# Design review: a minibinder against a Bacillales minor capsid protein

The target is a minor capsid protein from Bacillales, and the sequence used here may be a single domain of it.

Target sequence: MPSDFIDDMANHLEAKFTLFDSFSVDVLPEDLNAITIRRTPAAPLERYLDDSRDWIIAFQILVKHQNQGQAIDTMNQLTIYLDELGPNAVTSADGSYQFIKSEIYTMPLLVEKDSRGSYIYSALFNATITKN

The binding site lies across the target's strands, which present hydrophobic side chains (L62, Y105, L109, V111, I120, L124) among polar and charged ones (R38, Q60, T106, E112). A target loop running from T40 to A43 borders them.

The binder is a helical protein of 93 residues.

Starting sequence: MTNVEVIEELVEELEQIFEDNRDLSKEEVVLMLVELIDEVVRKYRKNPEIKEQAGQIKAVASFYFDESKDLAEFERKFVEKARELLEEFKRQQ

Folding the sequences together gives this model.
Amino acid sequence: MPSDFIDDMANHLEAKFTLFDSFSVDVLPEDLNAITIRRTPAAPLERYLDDSRDWIIAFQILVKHQNQGQAIDTMNQLTIYLDELGPNAVTSADGSYQFIKSEIYTMPLLVEKDSRGSYIYSALFNATITKN
Amino acid sequence: MTNVEVIEELVEELEQIFEDNRDLSKEEVVLMLVELIDEVVRKYRKNPEIKEQAGQIKAVASFYFDESKDLAEFERKFVEKARELLEEFKRQQ
């Protein structure tokens, strides 16, 4: 079974940063403060069409926090890092792919202030991998 | 077309997708929305304002798809937020 890129990226970011929470995968928790990573709804894996055999994985990060400054700071920290992340920065747990890069698809956006007072920011990213 | 006209047409077409596909699941509809948004992003890739605005609309679609129980709730939440984004975009132009 190839490892899931989303899990590998979550683990990488948790190792790189001291975050206020660990990543939840796929589901944004009911908690007032949370961080989520998940694939963006999309057609099956996109193939980059240059001369490489790269594959593009689209994903979303959500940062939810009661303190707006904390939500913004956390999202910006992650966004700046991911926009210029280069080859082999993320390690495939089972060796099924090689990480090539990640980049921003869209900048952080406040998508909602929920009824309990938490601020929810979203950013979208593309990761490029080469399957082994 | 102006930047506003491009985004306004996009929002109108996204709204039409919901109107035309009432019998589909939210999973089927969100794929149609995302494909249309991605087409706009690719067509206007050298226009940073259109690209970023379309990307924000995609982020909202992705968010409310997972936060909504069914297609009707998804449509209501998405359309409300997408129209808010459009009005803010108009003001900035």

Binder helix 3 lies against the strands, with further contacts from helices 2 and 4. Each mutant carries one replacement in the binder and is compared with the reference, meaning the best design up to that point. All structures and outcomes here are computed rather than measured, and real binding may differ.

## Helices 2 and 3 against the strands

F63V is likely a large setback. In the reference, binder F63 on helix 3 rests against target L62, V111, E112 and I120. With valine, the binder cannot be placed on the target with confidence, so there are no new contacts to compare. The small side chain presumably cannot span the patch that the ring covers.

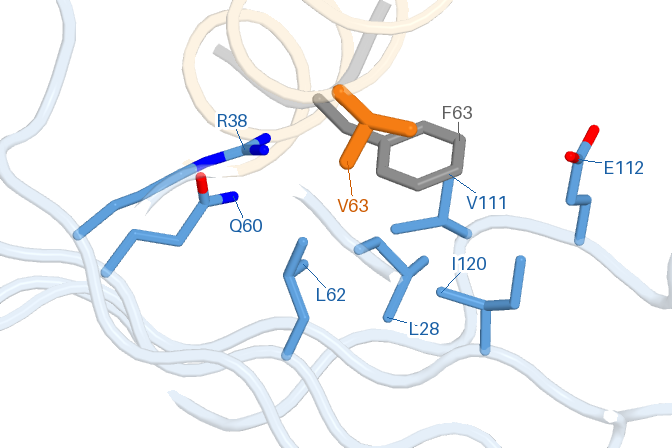
F63V, with the old side chain in gray, the new one in orange, and target residues including L62, V111, E112 and I120 in blue. Here and below, any dashes link polar atoms that lie close in one sampled model; the text counts only contacts that most of the models share.

For D38M, the predicted binding verdict is strongly unfavorable. Binder D38 on helix 2 hydrogen-bonds to target Y105, though it sits near the like charge of target E46. Methionine touches both residues but gives up the bond. Other contacts shift: binder K58 gains a salt bridge to target E46, and binder V34 and S62 meet the loop, while binder L31, V41 and L85 lose their packing. The lost bond or this rearrangement may outweigh any relief from repulsion.

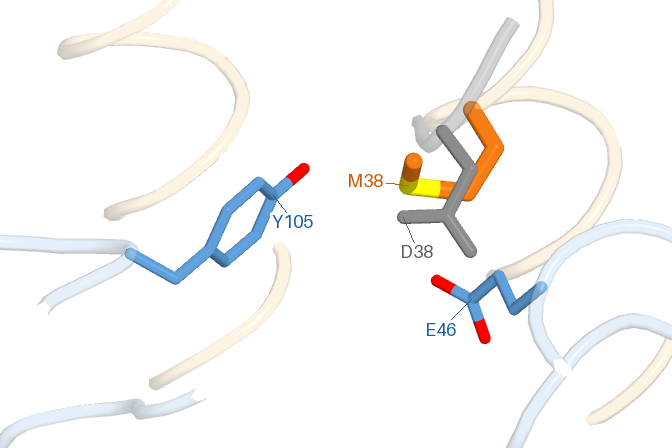
D38M beside target E46 and Y105.

D66Y is predicted to be a large improvement on the reference. Aspartate at this helix 3 position forms a salt bridge with target R38. Tyrosine still lies against R38 and trades the charge pair for a hydrogen bond to the backbone of target R39. A broad ring suits the flat face of arginine, and that fit, together with the reach of the hydroxyl, probably explains the gain. This mutant becomes the reference.

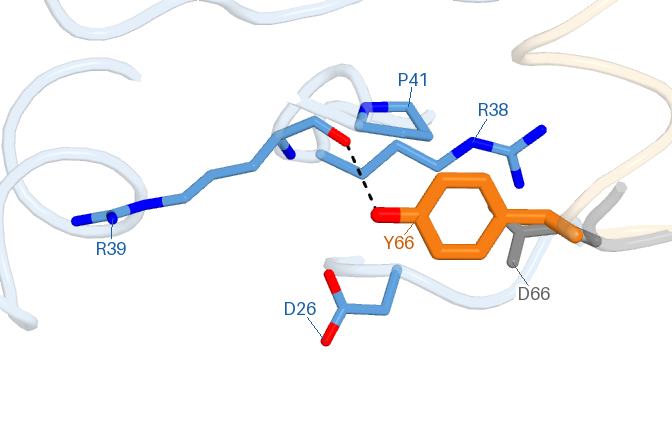
D66Y with target D26, R38, R39 and P41.

## The middle of helix 3 and the end of helix 4

S62L is likely a major setback. Binder S62 hydrogen-bonds to target Q60, whereas leucine presses against target T40, P41 and L124. The backbone of binder A59 also loses its bond to Q60, suggesting that the added bulk disturbs how the helix sits.

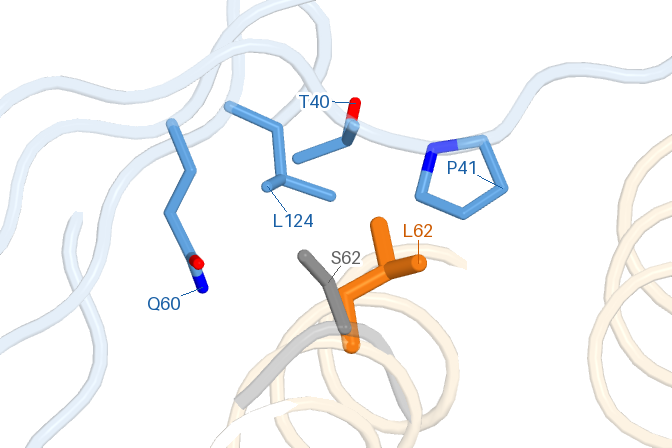
S62L among target T40, P41, Q60 and L124.

With S62M, the computed verdict is unfavorable. Methionine exchanges serine's bond for the same packing as leucine. Binder L31 gains contact with target P41, but the hydrogen bonds from binder A59 to target Q60 and from binder K81 to the target V111 backbone disappear. Its flexible, unbranched chain may explain why it costs less than leucine.

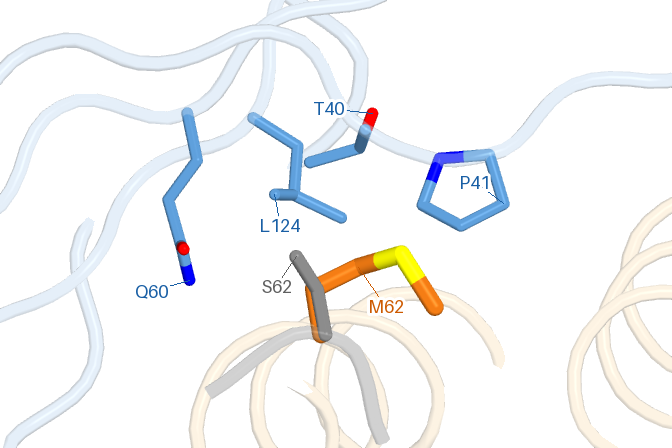
S62M among target T40, P41, Q60 and L124.

F63I is modelled as a large regression from the reference. Isoleucine keeps contact with target L62 and V111 but misses E112 and I120. Binder E52 also loses its hydrogen bond to target T106, and binder E67 its salt bridge to target R38. Hydrophobicity alone seems insufficient here without the ring's shape and reach.

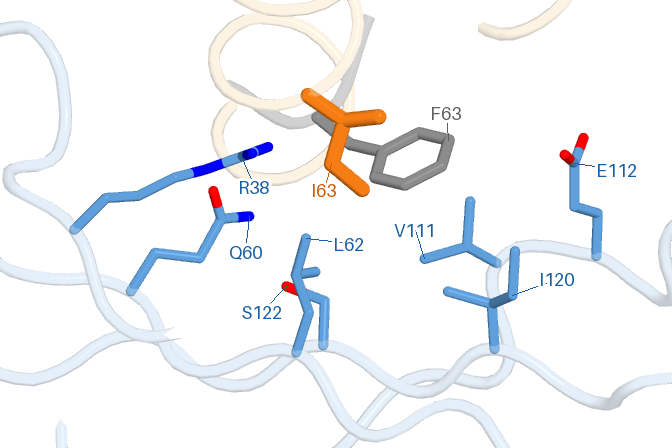
F63I facing target L62, V111, E112 and I120.

R91E is likely a wash. Neither side chain at this helix 4 position makes lasting contact with the target, which is consistent with a charge reversal going unnoticed. The reference keeps arginine.

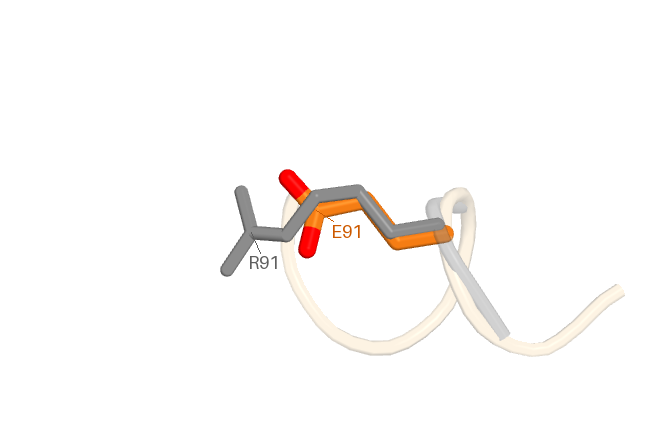
R91E, with no target residue near enough to be drawn.

Looking at S62V, the predicted binding verdict is neutral. Valine replaces the hydrogen bond to target Q60 with packing against target T40, P41 and Q60, and binder L31 picks up P41. Serine's bond therefore appears dispensable when the substitute stays compact. The replacement is not carried forward.

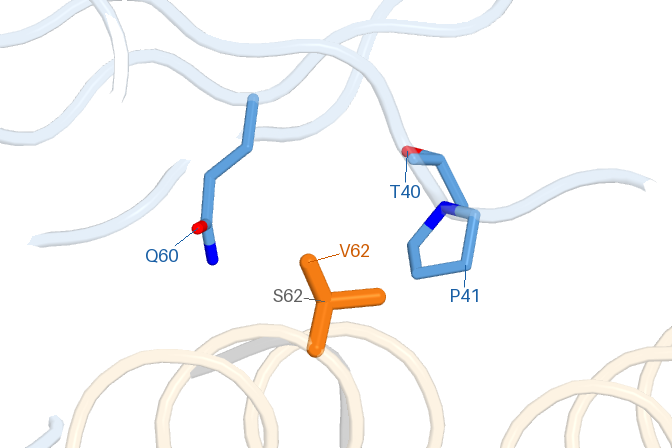
S62V next to target T40, P41 and Q60.

S62Y comes out as a steep predicted regression. Tyrosine loses the bond to target Q60 and, like leucine and methionine, reaches target T40, P41 and L124. This time the backbone bond of binder A59 survives, so its loss cannot account for all three results. Crowding beside the target loop is the more consistent inference.

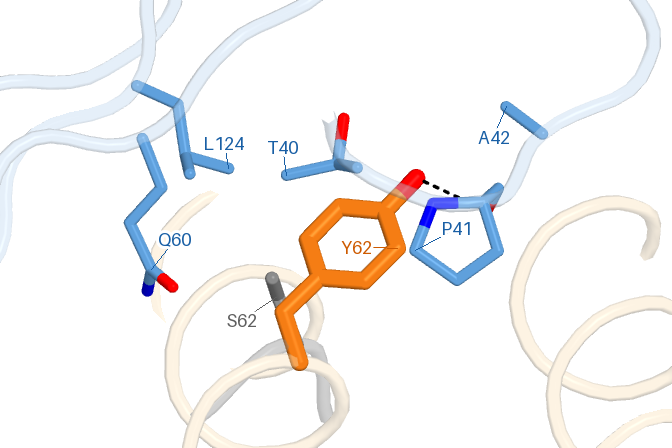
S62Y with target T40, P41, A42, Q60 and L124.

## Around target L109, V111 and R38

Q56N is likely an improvement. Both amides on helix 3 lie against target L109. With the shorter one, binder F63 gains contact with target L28, while binder E52 loses its hydrogen bonds to target T106 and the M107 backbone, along with its packing on M107. The helix may settle differently, but the contacts do not clearly explain the gain. Q56N joins D66Y in the reference.

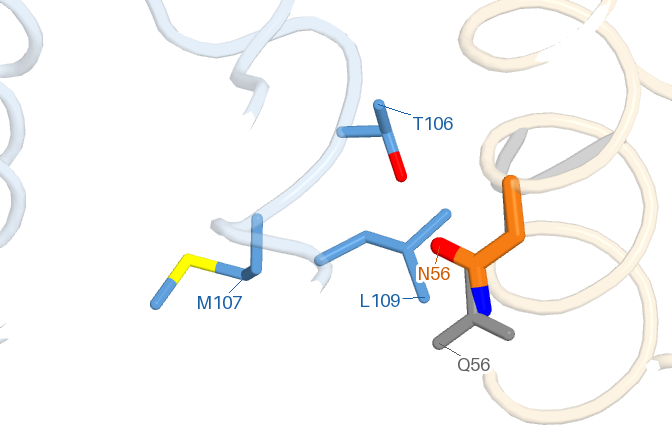
Q56N near target T106, M107 and L109.

On V60L, the computed binding verdict is neutral. Binder V60 only grazes target L109, whereas leucine packs against both L109 and V111. Binder K81, however, loses its packing and hydrogen bond at target V111, so one contact may simply substitute for another. Valine stays.

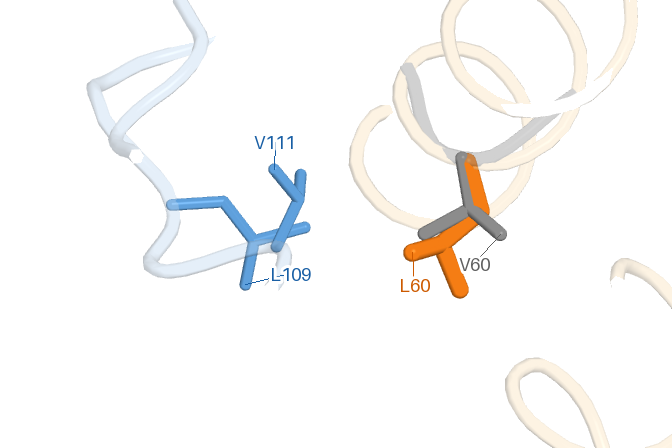
V60L against target L109 and V111.

F63N is predicted to fall far behind the reference. The phenylalanine ring here touches target L28, L62, V111 and I120, and asparagine retains only V111. A short polar amide is probably a poor cover for these hydrophobic side chains.

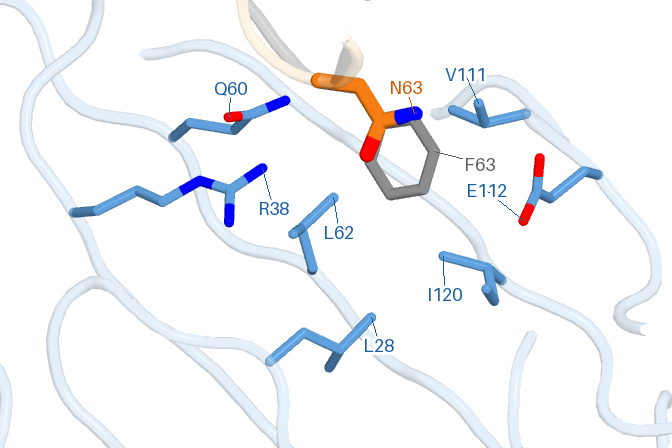
F63N facing target L28, L62, V111 and I120.

Y66E is likely a severe setback. Glutamate still touches target R38, but it forms no salt bridge and loses the bond to the target R39 backbone. Elsewhere, binder F63 gains target E112 and binder K81 loses its bond to target V111. Taken with the earlier aspartate, this suggests that tyrosine's ring and hydroxyl matter more here than complementary charge.

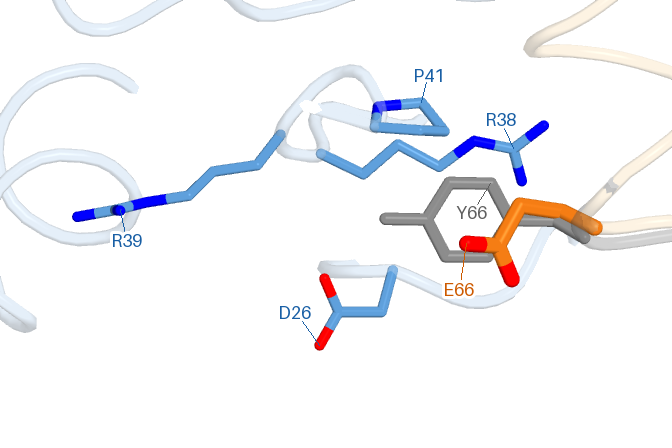
Y66E with target D26, R38, R39 and P41.

For A59I, the predicted binding verdict is favorable. Alanine on helix 3 packs only against target L124, while isoleucine also reaches target T106, L109 and S122. The hydrogen bonds to target Q60 from this residue's backbone and from binder S62 both disappear, but the wider coverage of the strands apparently more than compensates. A59I is carried into the reference.

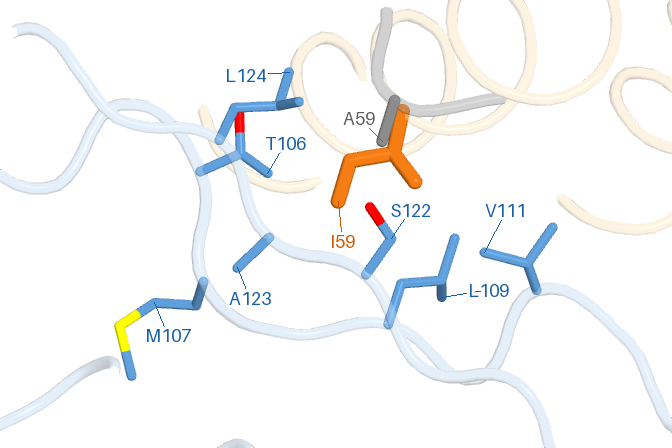
A59I over target T106, L109, S122 and L124.

F63R is computed to be a large regression from the reference. Arginine keeps contact with target L62, V111 and E112 and adds a salt bridge to E112, but lets go of target L28 and I120. The bonds from binder I59 and S62 to target Q60 form, while binder E67 loses its salt bridge to target R38. The polar gains seem unable to make up for the ring's hydrophobic fit.

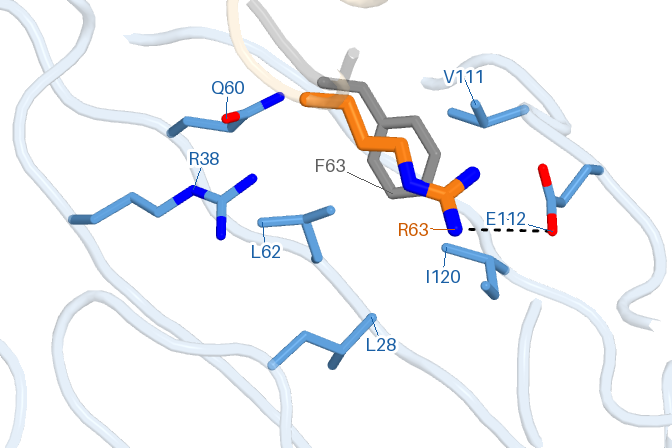
F63R facing target L28, L62, V111, E112 and I120.

L85E likely makes no real difference. Leucine and glutamate at this helix 4 position both touch target L109, perhaps because glutamate's methylene groups supply the contact while its charge stays in solvent. The reference keeps leucine.

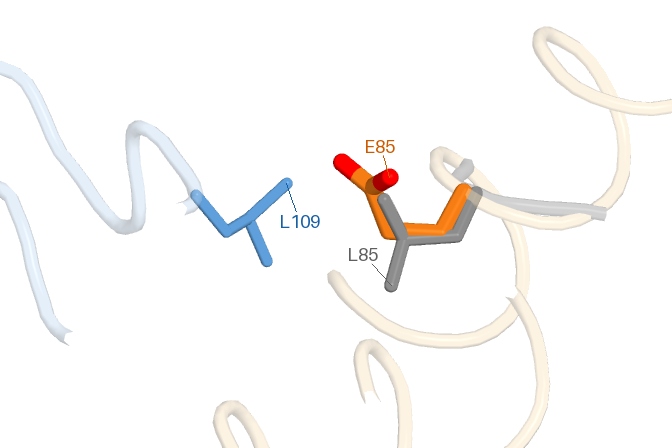
L85E beside target L109.

## The whole interface

The best design of the series combines Q56N, A59I and D66Y, and is predicted to bind far better than the starting design, with a confidently modelled interface.

Final sequence: MTNVEVIEELVEELEQIFEDNRDLSKEEVVLMLVELIDEVVRKYRKNPEIKEQAGNIKIVASFYFYESKDLAEFERKFVEKARELLEEFKRQQ

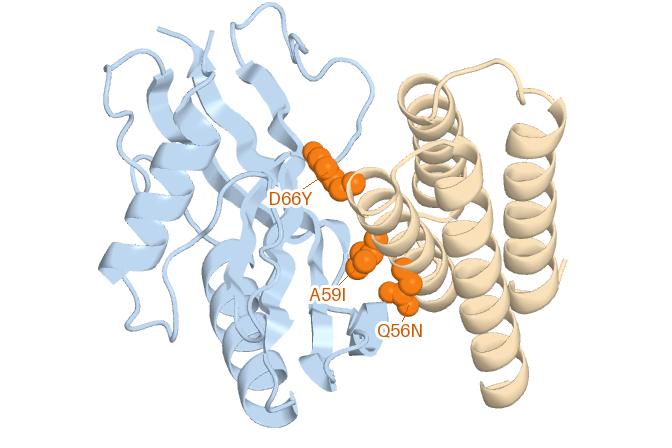
The final complex, with the target in pale blue, the binder in pale orange, and the side chains that differ from the start as orange spheres.

The predictions favor an interface carried by binder helix 3. They call for phenylalanine at position 63 over target L28, L62, V111 and I120, and tyrosine at 66 against target R38 and the R39 backbone. Isoleucine is preferred to alanine at 59, where it spans target L109 and L124, and asparagine to glutamine at 56, for less certain reasons. Binder position 62 does best with a compact residue such as serine or valine. On helix 2, aspartate at 38, bonded to target Y105, fares far better than methionine.

The predictions argue against valine, isoleucine, asparagine or arginine at binder position 63, acidic residues at 66, and bulk at 62. Binder positions 60, 85 and 91 each tolerate the one replacement tried. Overall, the modelled site favors well-fitted aromatic and hydrophobic side chains on its strands over added salt bridges.